# Side-chain swaps in a minibinder against a DUF1934 protein

The target is a DUF1934 domain-containing protein from Selenomonadaceae. Its binding site consists mostly of β-strands, bordered by loops, and presents a mix of hydrophobic and polar side chains.

Target sequence: MNRVIVKVTGEQKDAAGDVSRIEMTAMGEHYFRNGKHYIIYEDTSLAEGAPASTMLKVAADSLTLTRRGAVEQKQCFSPESESRSRYRTPFGDLDLCVATQRLDIAYGSVSGRIDVSYDMHINGEWQSANELHIEVEVDASERQKLN

The starting design is a 68-residue minibinder with three helices: SEIEEIRRRLSKALPGVDSEFMENLVRFVYRELRKASPYISSPEEREEALKLFLAIAYVYYSMLSLAQ

Here is the predicted structure of the unmutated complex.
């Protein structure tokens, strides 16, 4: 287990051409098991009720997102594929379809970068073209303190 | 107001979202509700439409950030 910093940059372009962008940083833990990287992180700041937990499973040619808590989701991204899931929200459930356009994984022993381009459809309707850039880095502040 | 109701419901469900992004989600929901308004014939239909757009906005944030 290694402590890591997870940085996510998301970008979305909807049917009206409006672009939204968000950058998020979270502290997490990295595990390597059976040839796969597992990154687990929680966002407990400002969240009401139970914290949400996210697990990223990074295989050679796929990324699986599993979320628990306020959000219940399992979504797979893999080259030129579609992944369907039921997405629970506080306002109702949606049928989410993620059509992966590109998946690039560049991962070392602990640190890595994942880039995903995908189309998002909800209840059968196209919603947006999305880009995700995920960086996982060893927590340098912990390394400095240990030295 | 309708905008304040949307903000209240989204903020309750997404308490950690920064105010700038929250207003983007609120504008999205309001815009979609306005577009649907001519086809809504009852308060029950309005509530169902509003829930749908709130759910979509929730998914937008959740999928954009992969954080909570």

All structures here are computed, and every statement about binding is a prediction drawn from a modeled interface, not a measurement. Each candidate makes one swap in the parent, meaning the best binder design so far.

## 1. Leu54Ile

The Leu54Ile candidate's affinity is estimated to be lower than the parent's. Either side chain on helix 3 rests against target Phe91, but binder Ala13 and Ala55 lose touch with target Pro90 and Thr89, respectively, while polar contacts appear elsewhere. Isoleucine branches at its β-carbon, close to the backbone, which may disturb how the helix sits. Leu54 stays.

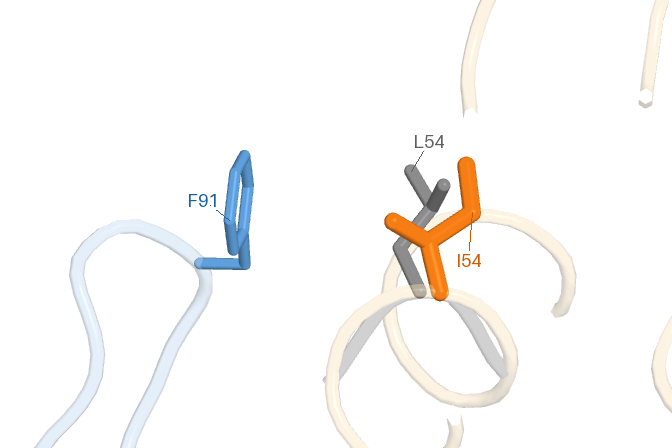
Leu54Ile beside target Phe91, with the old side chain gray, the new one orange and the target blue. Dashes in these pictures mark polar contacts in a single prediction; only those that persist from model to model count as bonds in the text.

## 2. Ala55Ile

In silico, affinity declines sharply with Ala55Ile. The alanine on helix 3 nestles against target Thr89 and Leu94, whereas isoleucine keeps Leu94 but trades Thr89 for Phe91 and Gly92. The likely problem is size: a space suited to a methyl group may not take a bulky branched chain without strain. Ala55 stays.

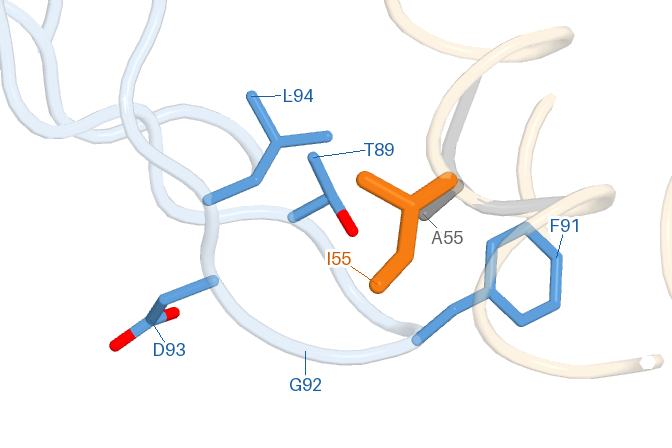
Ala55Ile with target Thr89, Phe91, Gly92 and Leu94.

## 3. Arg9Ile

Arg9Ile is predicted to leave the design about as good a binder as before. The arginine on helix 1 only grazes target Phe91, and isoleucine makes fuller contact. However, binder Ala13 loses target Pro90 and binder Pro15 loses target Glu48, so the changes may cancel. The parent is unchanged.

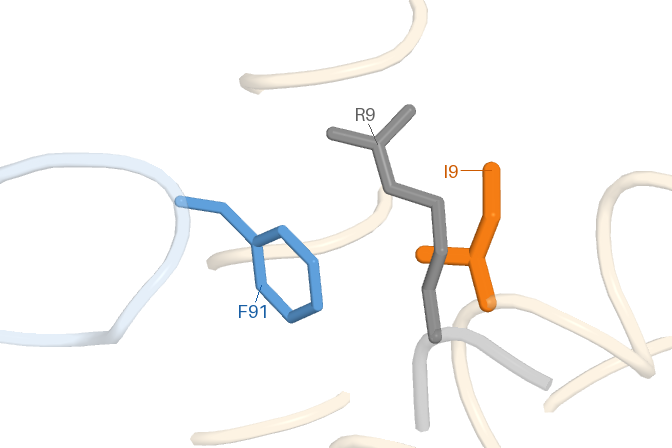
Arg9Ile beside target Phe91.

## 4. Phe21Asn

Introduced into helix 2, Phe21Asn is a predicted improvement for binding. Phenylalanine leans on target Ile22, while asparagine hydrogen-bonds to the backbone of target Arg21. Binder Asn24 also gains a hydrogen bond to target Ser20, binder Arg27 a salt bridge to target Asp18, and binder Tyr60 a hydrogen bond to the backbone of target Gln127.

A small amide plausibly suits this strand because it can pair with backbone groups, which a phenyl ring cannot do. The Asn24 and Arg27 contacts also appear with Leu54Ile, so they alone do not guarantee a gain. This candidate becomes the parent.

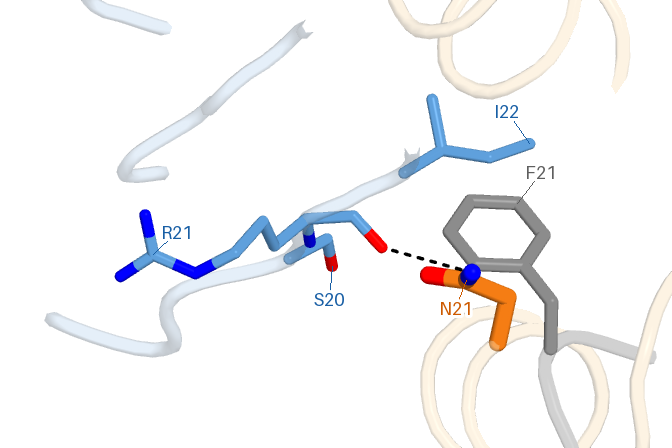
Phe21Asn with target Ser20, Arg21 and Ile22.

## 5. Ser65Leu

The Ser65Leu candidate is expected to bind far more weakly than the parent. Serine, at the end of helix 3, lies against target Ile22. The leucine variant cannot be placed reliably on the target, so its contacts are unknown and crowding is only a guess. Ser65 stays.

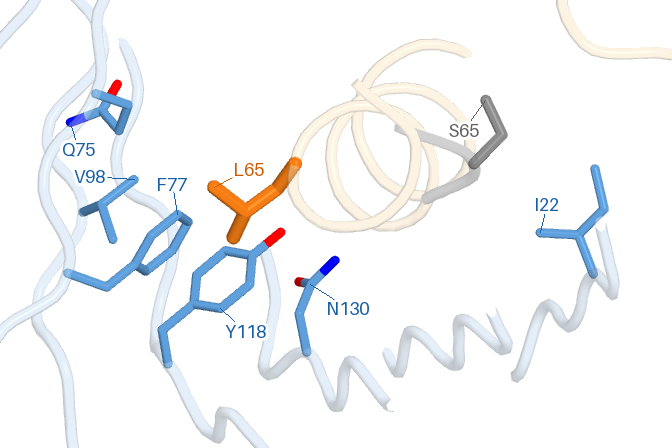
Ser65Leu laid onto the parent's pose, with target Ile22, Gln75, Phe77 and Tyr118.

## 6. Ala67Ser

Affinity with Ala67Ser is estimated to be far below the parent's. This alanine in the binder's tail touches target Asp43, and the serine variant yields no trustworthy bound model. Burying a hydroxyl without a partner could be costly, but there are no contacts to confirm that. Ala67 stays.

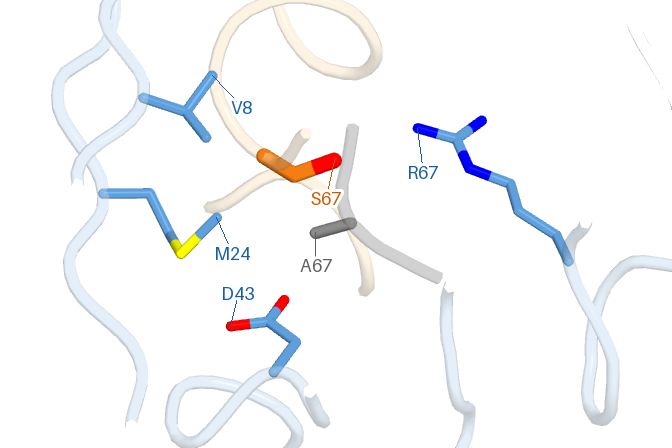
Ala67Ser laid onto the parent's pose, with target Val8, Met24, Asp43 and Arg67.

## 7. Tyr60Arg

Computed affinity improves over the parent with Tyr60Arg. The tyrosine on helix 3 lies against target Gln12, Met120 and Gln127, hydrogen-bonding to the last. Arginine gives up Gln127 but keeps the other neighbors, adding a side-chain hydrogen bond to target Gln12 and a salt bridge to target Asp14.

Arginine seems well matched to this mixed surface: its hydrocarbon stem can cover the methionine while its charged tip reaches the acid. The gain comes even though binder Val59 loses target Met120 and binder Ser62 loses a hydrogen bond to target Arg67. The swap is carried forward.

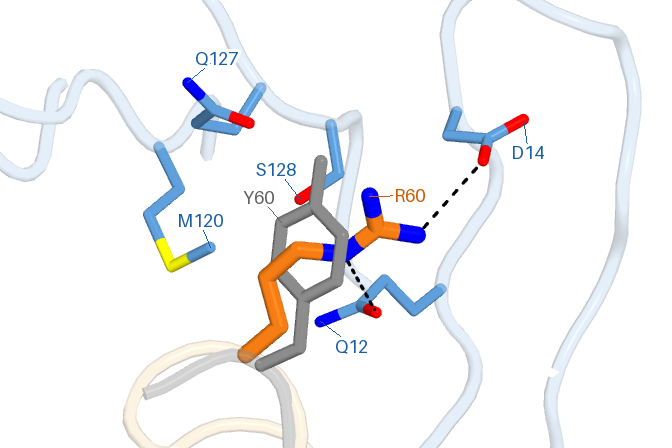
Tyr60Arg with target Gln12, Asp14, Met120 and Gln127.

## 8. Pro15Asp

Pro15Asp leaves predicted binding about where it was. In the current parent, this loop proline has no consistent target partner. Aspartate merely brushes target Ser45, Leu46 and Ala47, and a new hydrogen bond from binder Asn24 to the backbone of target Val19 brings no evident benefit. Pro15 stays.

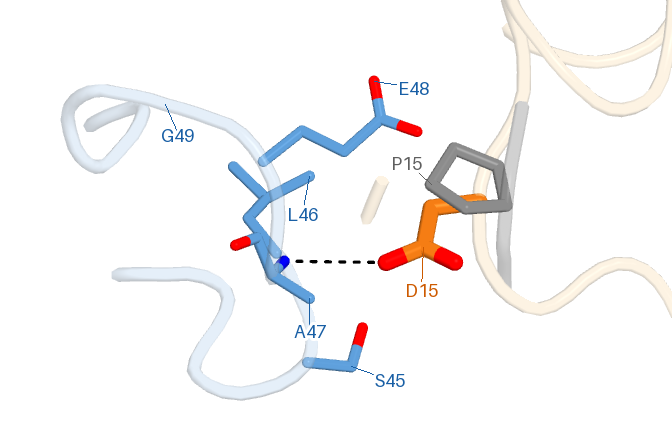
Pro15Asp near target Ser45, Leu46 and Ala47.

## 9. Gly16Thr

Placed in the same loop, Gly16Thr is a neutral change for modeled binding. Threonine turns glycine's glancing contact with target Ser45 into a firmer one, but so small a peripheral patch probably contributes little. Gly16 stays.

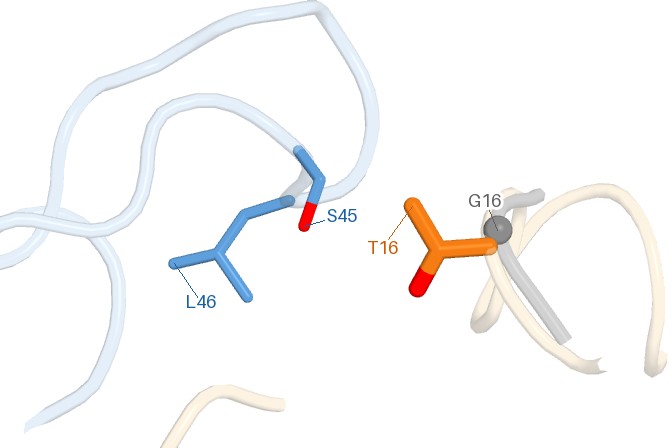
Gly16Thr beside target Ser45 and Leu46.

## 10. Leu54Val

The Leu54Val candidate is expected to show weaker binding than the parent. Valine fails to hold leucine's contact with target Phe91. Binder Ala13 also loses target Pro90, and binder Ala55 loses target Thr89 and Leu94, and gains elsewhere do not compensate. The resemblance to Leu54Ile suggests that β-branching here unsettles the fit around this target loop. Leu54 stays.

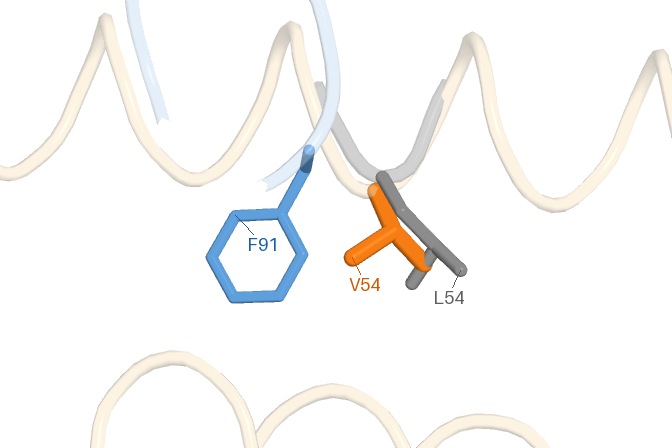
Leu54Val beside target Phe91.

## 11. Gln68Asn

With Gln68Asn, estimated affinity is close to the parent's. The binder's last residue only skims target Asp43, Ala52 and Arg67 in either form, and the shorter amide drops faint contacts with target Leu46 and Val71. A loosely held side chain probably has little to lose. Gln68 stays.

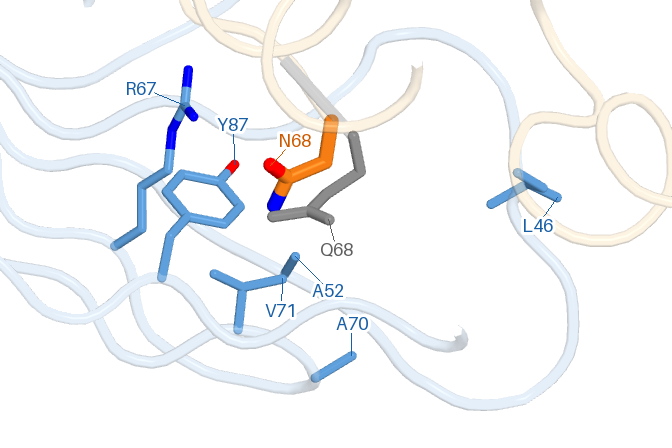
Gln68Asn with target Leu46, Ala52, Arg67 and Val71.

## 12. Leu54Glu

In silico, the affinity of Leu54Glu is on par with the parent's. Glutamate preserves the contact with target Phe91, and binder Leu10 now meets that ring too. Like leucine, glutamate favors helices and has no β-branch, and its methylenes can lie against an aromatic ring. Taken with isoleucine and valine, this suggests that shape matters more than hydrophobicity here. The parent keeps Leu54.

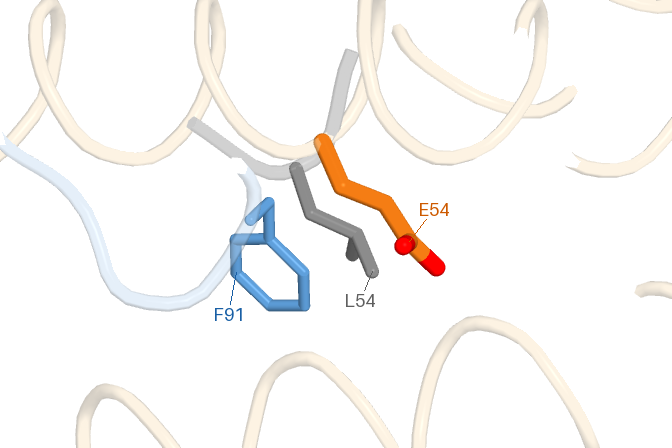
Leu54Glu beside target Phe91.

## 13. Ala13Leu

Ala13Leu is predicted to make the design a weaker binder. Both residues reach target Pro90 and Phe91 from helix 1, but with leucine present, binder Tyr58 loses its contact with Phe91. The extra bulk may wedge those aromatic rings apart. Ala13 stays.

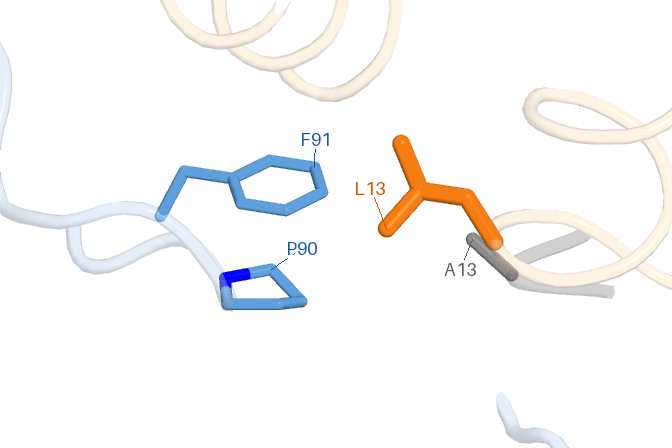
Ala13Leu with target Pro90 and Phe91.

## 14. Leu66Gly

Introduced into the tail, Leu66Gly is neutral for predicted binding. Leucine contacts target Leu65 and Leu132 and makes backbone hydrogen bonds with target Tyr41 and Arg67. Glycine retains only faint contact with Tyr41, Leu65 and Arg67. The contacts do not explain why this loss is tolerated. Leu66 stays.

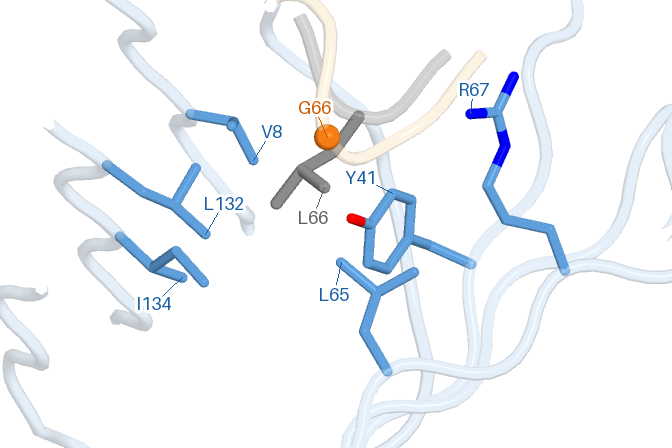
Leu66Gly with target Tyr41, Leu65, Arg67 and Leu132.

## 15. Val59Asp

The Val59Asp candidate is expected to bind much more weakly than the parent. Valine projects from helix 3 into a hydrophobic patch formed by target Tyr87, Leu94, Leu96 and Ile122. Aspartate stays there but loses Leu94, and binder Arg60 and Met63 shed contacts too. Stripping water from a carboxylate without offering it a countercharge is the likely cost. Val59 stays.

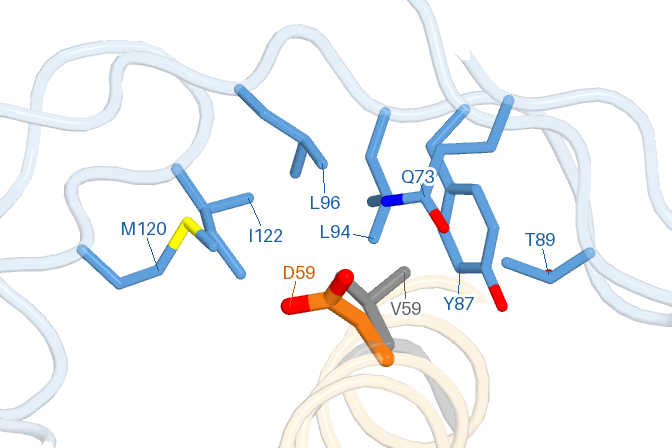
Val59Asp among target Tyr87, Leu94, Leu96 and Ile122.

## 16. Leu52Tyr

The Leu52Tyr candidate's affinity is estimated to be higher than the parent's. Leucine on helix 3 scarcely reaches target Leu94 and Asn123, whereas tyrosine settles against Leu94, plausibly extending the hydrophobic interface with its longer ring. Farther along, binder Leu64 picks up target Gln12 and binder Leu66 picks up target Gln73 and Gln75, although binder Ser62 loses its backbone hydrogen bond with target Arg67. This candidate becomes the parent.

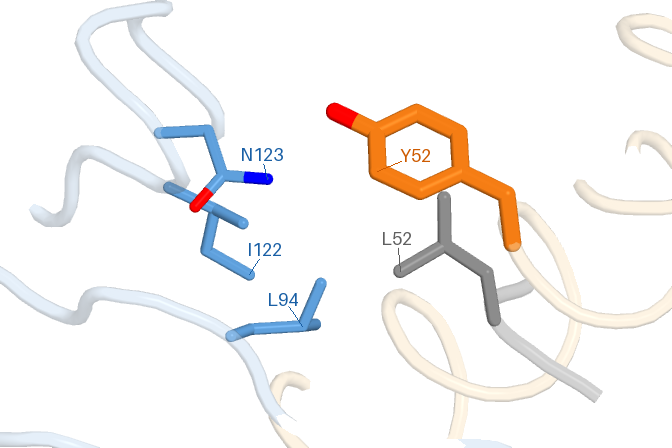
Leu52Tyr with target Leu94, Ile122 and Asn123.

## 17. Leu66Ile

Computed affinity with Leu66Ile is about level with the parent's. Isoleucine loses target Phe77 but keeps target Leu65, Gln73 and Gln75, plus the backbone hydrogen bond with target Arg67. Since glycine is also tolerated, this side chain seems to matter little. Leu66 stays.

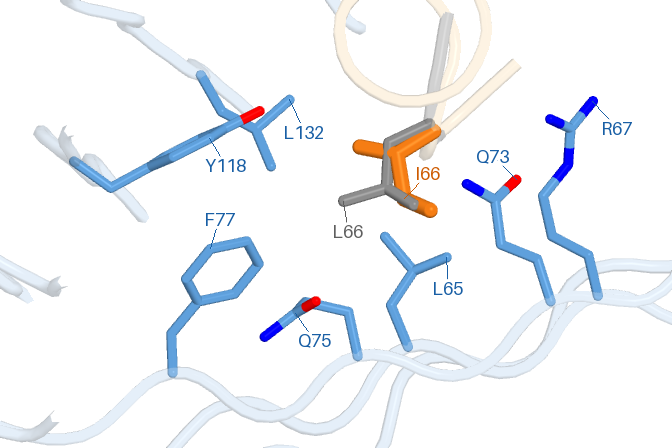
Leu66Ile with target Leu65, Arg67, Gln73, Gln75 and Phe77.

## What the target wants

The best design is Phe21Asn+Leu52Tyr+Tyr60Arg, predicted to bind far better than the start and modeled with a confident interface.

Final sequence: SEIEEIRRRLSKALPGVDSENMENLVRFVYRELRKASPYISSPEEREEALKYFLAIAYVRYSMLSLAQ

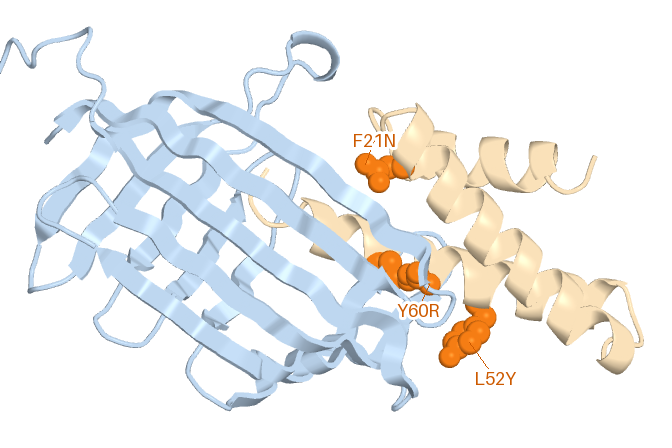
The final complex, with the target pale blue, the binder pale orange and the Phe21Asn, Leu52Tyr and Tyr60Arg side chains as orange spheres.

The predictions favor an interface carried by helix 3, with a nonpolar residue at binder position 59 and a long aromatic one at 52 to reach target Leu94. Binder Tyr58, Met63 and Leu64 also make broad contact, though no swap tests them. Around target Pro90 and Phe91, the models prefer alanine at binder positions 13 and 55, and a side chain without a β-branch at 54.

On the polar side, they favor an amide at binder position 21 to hydrogen-bond with the target backbone, and arginine at 60, which joins binder Arg27 and Arg31 at the acidic patch of target Asp14 and Asp18.

Binder positions 9, 15, 16, 66 and 68 tolerate the swaps tried. The changes to avoid are a carboxylate at 59, added bulk at 13, 55 or 65, β-branching at 54, and a hydroxyl at 67.